Reading a nanobody interface on a transcription antiterminator

An arginine projects from a helix of our target, a transcription antiterminator from Clostridioides difficile, offering a charged tip for salt bridges and a long stem for packing. The binder is a 126-residue nanobody. Because the structures are modeled rather than measured, every effect on binding is a prediction.

Target sequence, possibly a single domain: MKKKKITSRQKKIILMIVENSKKNIPITISEIAGTLELSSRTVLRDMSGIEKWFDENDFNFVKKPGVGLILEENIENQNFIIEC

Starting nanobody: QVQLQESGGGLVQAGGSLRLSCAASGNTDIIYATGWYRQAPGKERELVASIDKNGRTIYADSVKGRFTISRDNAKNTVYLQMNSLKPEDTAVYYCAALTEEIDEFYYYEASLWDYWGQGTQVTVSS

Here is the predicted structure of the unmutated complex.
């Protein structure tokens, strides 16, 4: 199966989710959008590819309703710099 | 364009009931989901309930069992029946509409809703 390429913007979003997950802090679309100076709709459009990327790389990506986005379990994989 | 108008807010004693209405007008055929948000003073808007075109509903944990969302397609109106009201339900209640199907998780992100009403005040006295 071909590995899906991620964009530079998607990489930034992935890193934000990873950084917050290391602190056990869920993050929202609005917070990501605000930090990256993007619209929330733009961040949302990136999320399907990001979710697939986390799944393909054995991260446990969790969406907690009313709370935010976080990686649970397998956080040790977050120590690698991932280039696509 | 879609316009949303809330009604039915007011002052009620704790334990009482109110029914909010959200009347949609304009190009209502593009609405995929309608939701109710609320904002208490000093707090961020939070999702209360939503209903999509297929009748699927979401409720915030704090209102489950007390609030019911419903839709009357003939009137292009969504209702929020609020029973067993508590002082902590005091807020401005906003109607919002989504115009595309997205993962229901993202219904909790207020910034992703496309259209908003002006709000109706609900005050629950002890």

Numbering runs sequentially along each chain, without an antibody scheme. The nanobody engages through its CDR3 loop, where every replacement discussed here lies. Its Glu100 and Asp114 pair with that arginine, target Arg41, while its aromatic residues reach toward target Ile29, Leu44 and the strands and loop spanning Lys63 to Leu69. Each mutant is built on and compared with the current lead, initially the starting design.

We begin with aspartate 103 to arginine and glutamate 109 to methionine. Asp103 forms a salt bridge with target Lys63, while Glu109 touches target Thr28 and Ile29 and hydrogen-bonds to the backbone of Ile29 and Ser30. Carrying both replacements, the binder is predicted to be greatly impaired. No reliable pose emerges. Repulsion from Lys63 is plausible, but the two effects cannot be separated.

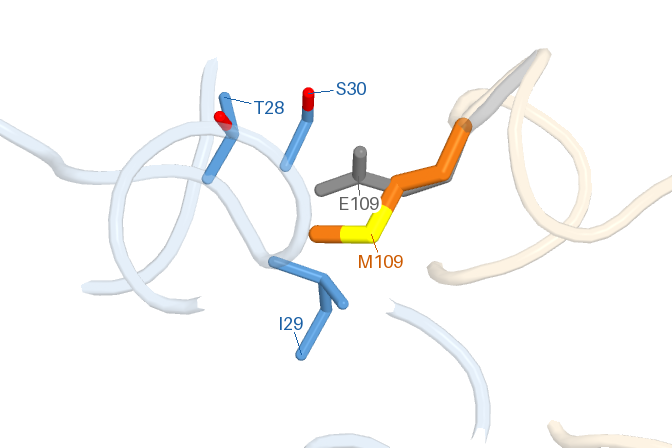
Glutamate 109 to methionine is overlaid on the earlier pose, with the old side chain gray, the new one orange, and target Thr28, Ile29 and Ser30 blue. These views use one predicted model apiece and draw its polar contacts as dashes; the text goes by what most predictions agree on, which may be fewer bonds.

Consider tyrosine 108 to arginine, where the ring lies against target Pro65 and Gly66. The predicted effect is affinity-reducing. Arginine keeps only the proline contact, suggesting that a flexible chain covers this loop less well than a ring.

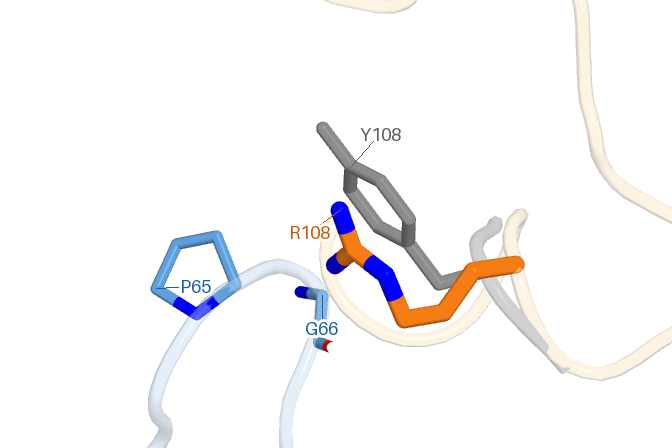
Tyrosine 108 to arginine appears beside target Pro65 and Gly66.

Phenylalanine 105 to histidine changes a ring touching target Lys63, Lys64, Pro65, Gly68 and Leu69. Computed affinity declines from the current lead. Histidine retains Lys63 and Pro65, and binder Tyr106 picks up Lys63 and Leu69. The smaller, more polar ring probably fills this patch less well.

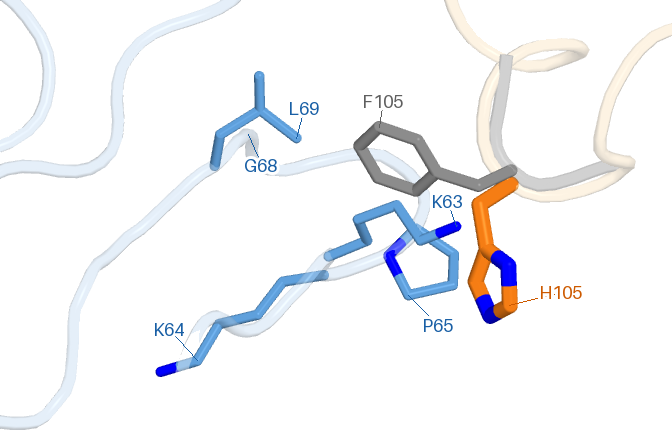
Phenylalanine 105 to histidine is shown with target Lys63, Pro65 and Leu69.

Take leucine 112 to tyrosine. Leu112 rests against target Ser40, Arg41 and Leu44, and its backbone hydrogen-bonds to Arg41. For this mutant, modeled association is strongly disfavored. Its placement is uncertain, but the ring may be too bulky for a space that suits leucine.

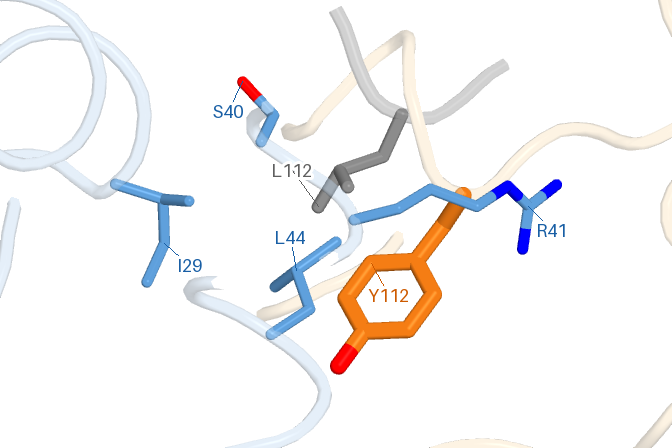
Leucine 112 to tyrosine sits among target Ile29, Ser40, Arg41 and Leu44.

Isoleucine 102 to proline alters a contact with target Leu44. The replacement is predicted to weaken binding greatly, and the complex cannot be modeled with confidence. Proline restricts the backbone and may distort CDR3.

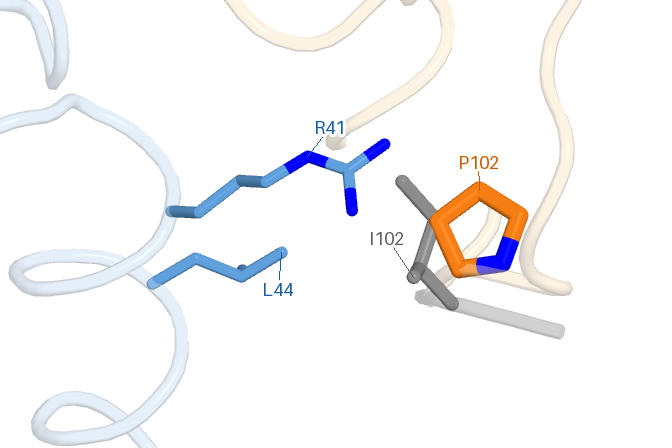
Isoleucine 102 to proline is drawn with target Arg41 and Leu44.

Leucine 98 to aspartate changes a residue that only grazes target Arg41. This mutant is dropped, with far worse predicted binding. Asp98 does form a salt bridge with Arg41, while binder Phe105 loses target Gly68. These contacts hardly explain so large a decline; perhaps leucine supports the shape of CDR3.

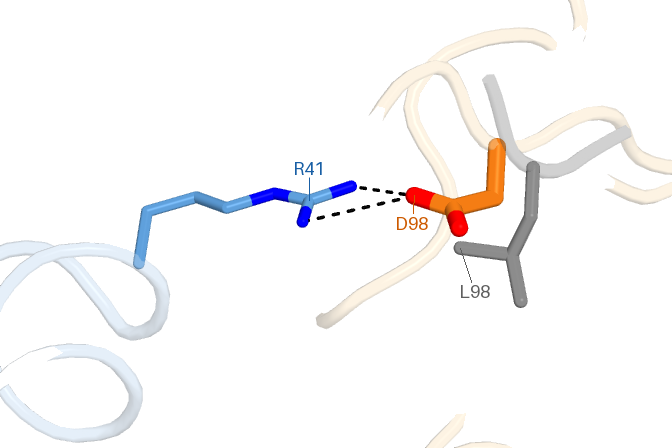
Leucine 98 to aspartate appears beside target Arg41.

Now pair isoleucine 102 to tyrosine with glutamate 109 to threonine. Ile102 meets target Leu44, and Glu109 engages target Thr28 through Ser30. With both, the binder shows improved predicted binding and becomes the current lead. Tyr102 keeps Leu44 and hydrogen-bonds to target Arg41, while Thr109 touches Ile29 without the former backbone bonds. Binder Phe105 trades target Pro65 for Ile29, and binder Glu104 now meets Pro65. The loop may sit better overall, though neither replacement alone can take the credit.

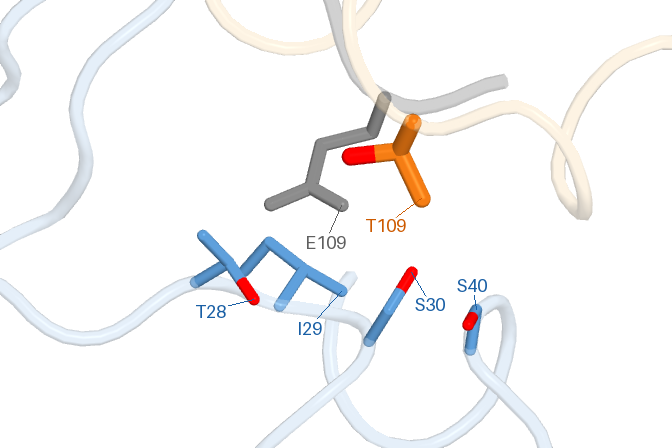
Glutamate 109 to threonine is shown with target Thr28, Ile29, Ser30 and Ser40.

Phenylalanine 105 to arginine comes with tyrosine 106 to glutamate. Both rings touch target Ile29, with Phe105 also covering the Lys63 to Leu69 patch and Tyr106 reaching Leu44. The pair is computed to be strongly affinity-reducing. No dependable pose results, plausibly because charged groups make poor partners for these nonpolar surfaces.

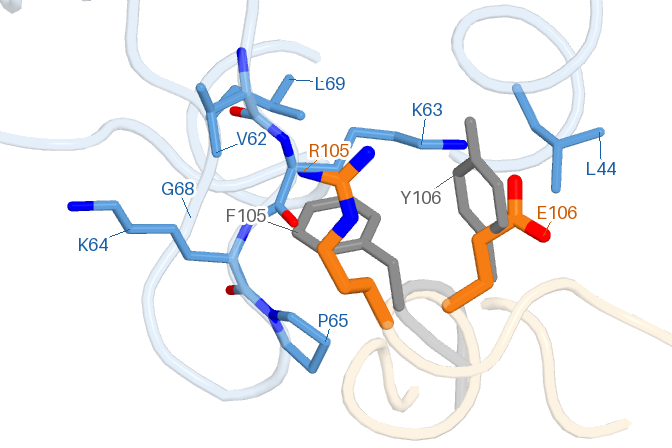
Phenylalanine 105 to arginine and tyrosine 106 to glutamate are overlaid on the earlier pose near target Leu44, Lys63 and Leu69.

Consider tyrosine 102 to isoleucine with threonine 109 to aspartate. Tyr102 contacts target Arg41 and Leu44, and Thr109 contacts target Ile29. Predicted affinity falls below the current lead. Ile102 keeps only Leu44, and Asp109 exchanges Ile29 packing for a hydrogen bond to the target's Ser30 backbone. Binder Phe105 returns from Ile29 to target Pro65, which binder Glu104 releases. Reversing the earlier rearrangement may be the cost.

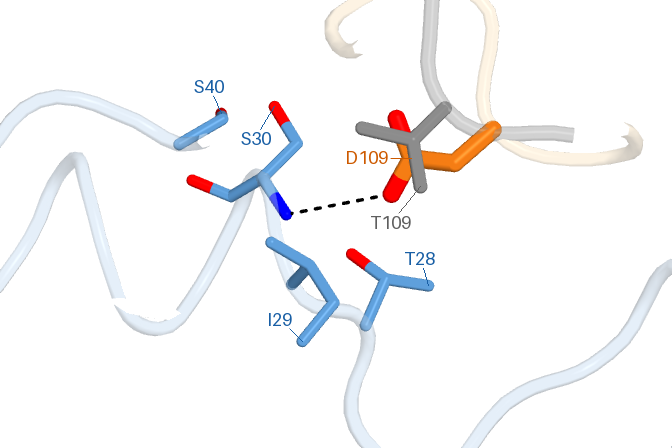
Threonine 109 to aspartate is drawn with target Thr28, Ile29, Ser30 and Ser40.

Phenylalanine 105 to glutamine and serine 111 to glutamine alter, respectively, the ring between target Ile29 and Leu69 and a hydrogen bond to target Ser40. Modeled association is heavily disfavored, with no trustworthy placement. Lost aromatic packing, crowding near Ser40, or both could be responsible.

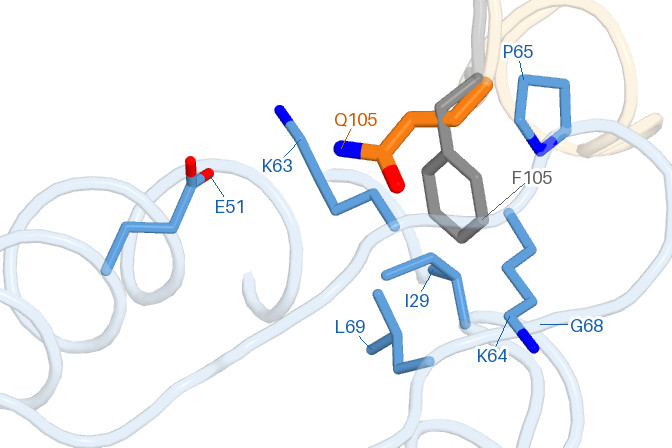
Phenylalanine 105 to glutamine is overlaid on the earlier pose near target Ile29, Lys63 and Leu69.

Aspartate 103 to tyrosine accompanies leucine 112 to tyrosine. Asp103 pairs with target Lys63, and Leu112 lies against target Ser40, Arg41 and Leu44. The calculation predicts much weaker binding and leaves the pose unsettled. Tyr112 already fared badly alone, so we cannot tell what the salt bridge is worth.

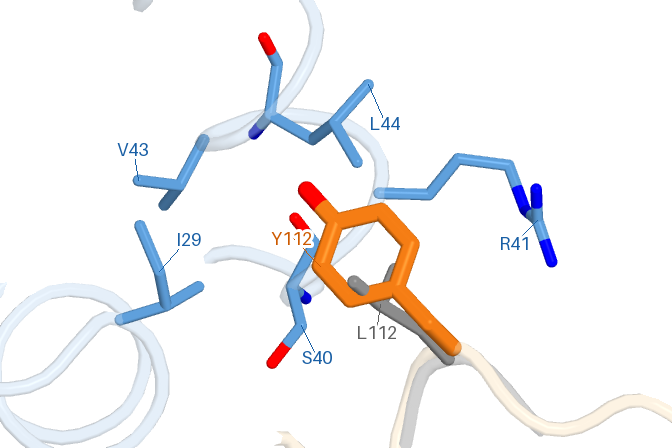
Leucine 112 to tyrosine is overlaid on the earlier pose beside target Ser40, Arg41 and Leu44.

Tyrosine 108 to histidine and serine 111 to threonine change the partners of target Pro65 and Gly66, and of target Ser40. This mutant is set aside, as it is expected to bind worse. Yet those contacts survive, and His108 adds a hydrogen bond to the Gly66 backbone. The contacts do not explain the decline.

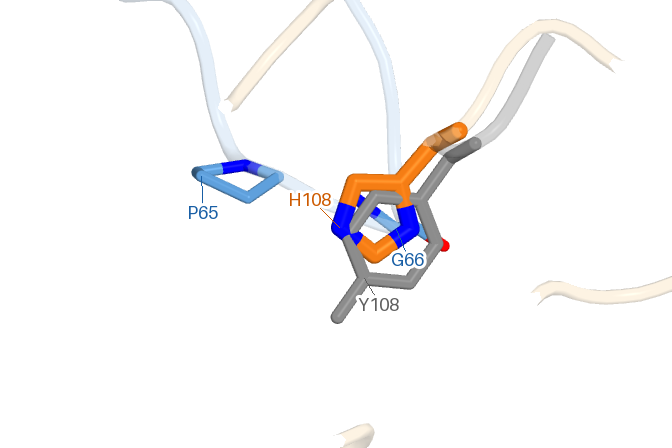
Tyrosine 108 to histidine appears beside target Pro65 and Gly66.

Now take phenylalanine 105 to glutamine alone, replacing the ring against target Ile29, Lys63, Lys64, Gly68 and Leu69. Carrying it, the binder is severely impaired in predicted binding and has no reliable pose. This replacement thus does harm without any change at binder Ser111, probably because an amide cannot supply the ring's broad nonpolar face.

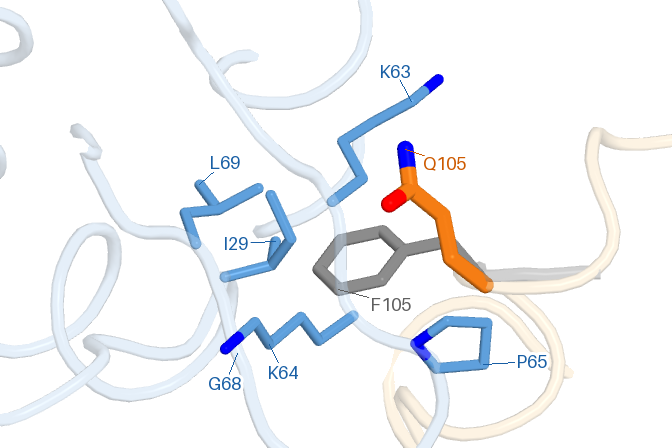
Phenylalanine 105 to glutamine is overlaid on the earlier pose among target Ile29, Lys63, Pro65 and Leu69.

Phenylalanine 105 to glutamate with threonine 109 to aspartate changes two residues that share target Ile29. The prediction is sharply affinity-reducing, and no convincing complex forms. Stripping water from two carboxylates beside a hydrophobic side chain is likely to be costly.

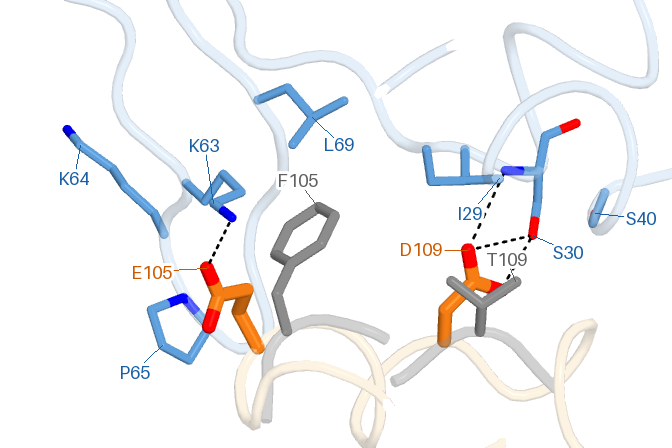
Phenylalanine 105 to glutamate and threonine 109 to aspartate are shown with target Ile29, Ser30, Lys63 and Leu69.

Tyrosine 106 to methionine joins serine 111 to lysine. Tyr106 lies against target Ile29 and Leu44, and Ser111 hydrogen-bonds to target Ser40. Computed affinity drops far below the current lead, leaving the pose uncertain. Methionine may be a poor substitute for the flat ring, or lysine may be too long for serine's place.

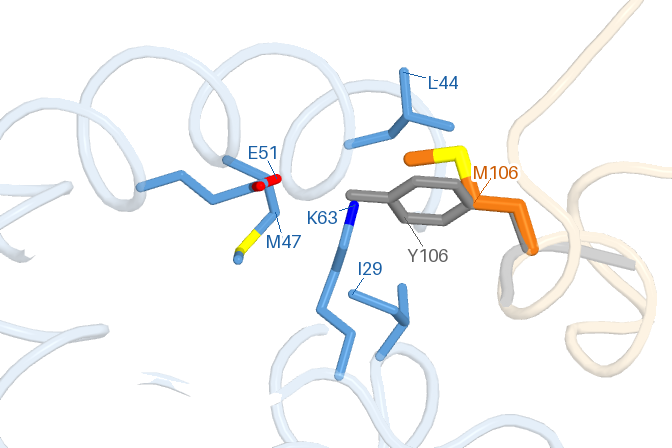
Tyrosine 106 to methionine is overlaid on the earlier pose near target Ile29, Leu44 and Met47.

Tyrosine 102 to leucine replaces a residue that touches target Leu44 and hydrogen-bonds to target Arg41. Modeled association is favored, and this mutant becomes the current lead. Leu102 keeps the packing and gives up the hydrogen bond. Its shape may simply fit Leu44 better, although the contacts alone do not show why.

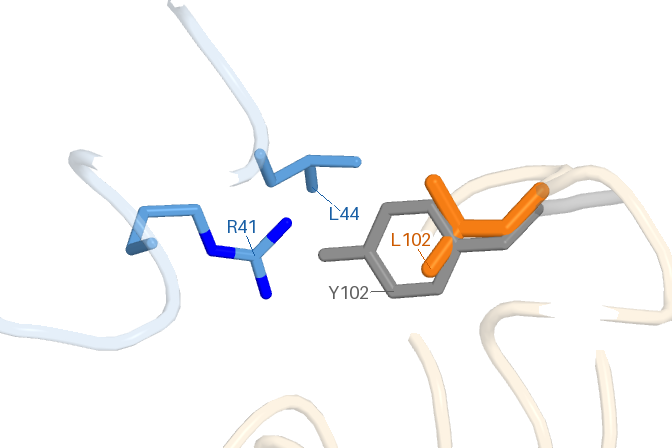
Tyrosine 102 to leucine is drawn with target Arg41 and Leu44.

Tyrosine 106 to arginine changes a ring that now contacts target Ile29, Leu44 and Met47. The replacement is predicted to weaken binding drastically, with no dependable placement. A charged group probably suits this hydrophobic cluster poorly.

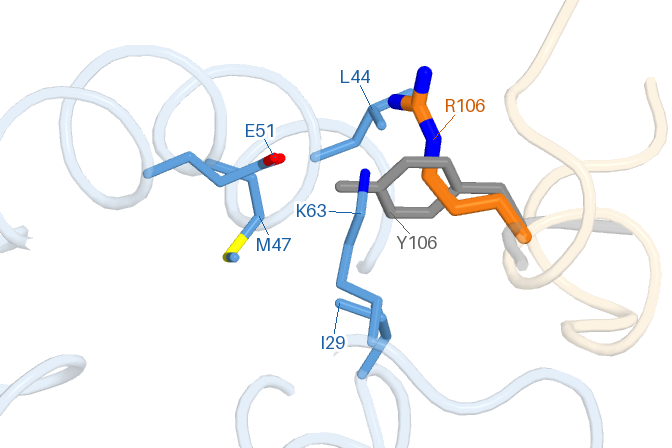
Tyrosine 106 to arginine is overlaid on the earlier pose beside target Ile29, Leu44, Met47 and Glu51.

Glutamate 104 to tyrosine comes with phenylalanine 105 to aspartate. Glu104 touches target Pro65, while Phe105 spans target Ile29 and the strands. This mutant is discarded for far worse predicted binding, and its pose is unresolved. The result fits the other losses of Phe105, leaving the effect of Tyr104 unknown.

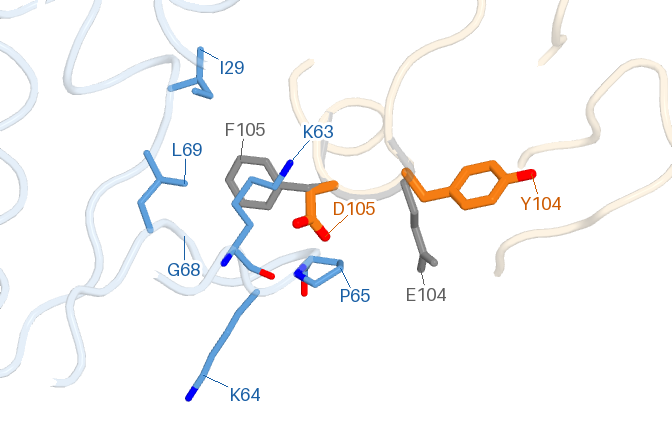
Glutamate 104 to tyrosine and phenylalanine 105 to aspartate are overlaid on the earlier pose near target Ile29, Lys63, Pro65 and Leu69.

The best design overall carries isoleucine 102 to leucine, reached by way of tyrosine, and glutamate 109 to threonine. It is predicted to bind far better than the start, and its interface is modeled with confidence.

Final nanobody: QVQLQESGGGLVQAGGSLRLSCAASGNTDIIYATGWYRQAPGKERELVASIDKNGRTIYADSVKGRFTISRDNAKNTVYLQMNSLKPEDTAVYYCAALTEELDEFYYYTASLWDYWGQGTQVTVSS

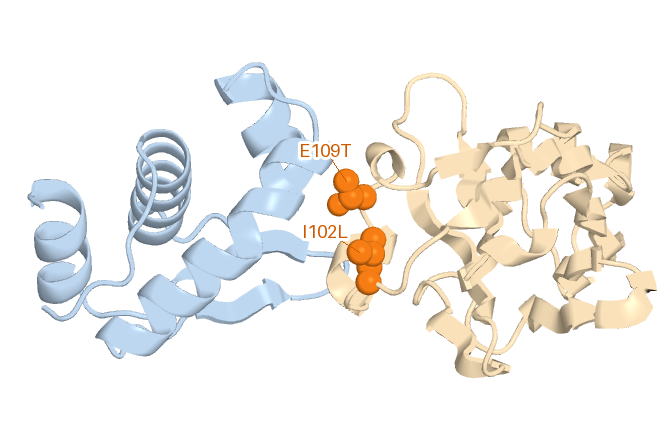
The whole final complex shows the target in pale blue and the binder in pale orange, with side chains that differ from the start as orange spheres.

What does this target want? The predictions favor an aromatic center in the binder: Phe105 against target Ile29 and the strands, Tyr106 against target Ile29, Leu44 and Met47, and Tyr108 over target Pro65 and Gly66. Around it they favor leucines at binder positions 102 and 112, both meeting target Leu44, and threonine at 109, although that replacement is never tested alone. The best model also keeps binder Glu100 and Asp114 paired with target Arg41, binder Asp103 with target Lys63, and binder Ser111 with target Ser40, contacts whose individual worth no mutant isolates.

The predictions argue against charged or smaller polar residues in the binder's aromatic center, proline at 102, tyrosine at 112 and aspartate at 98. On this surface, they generally favor preserving well-fitted nonpolar packing over adding a hydrogen bond or salt bridge.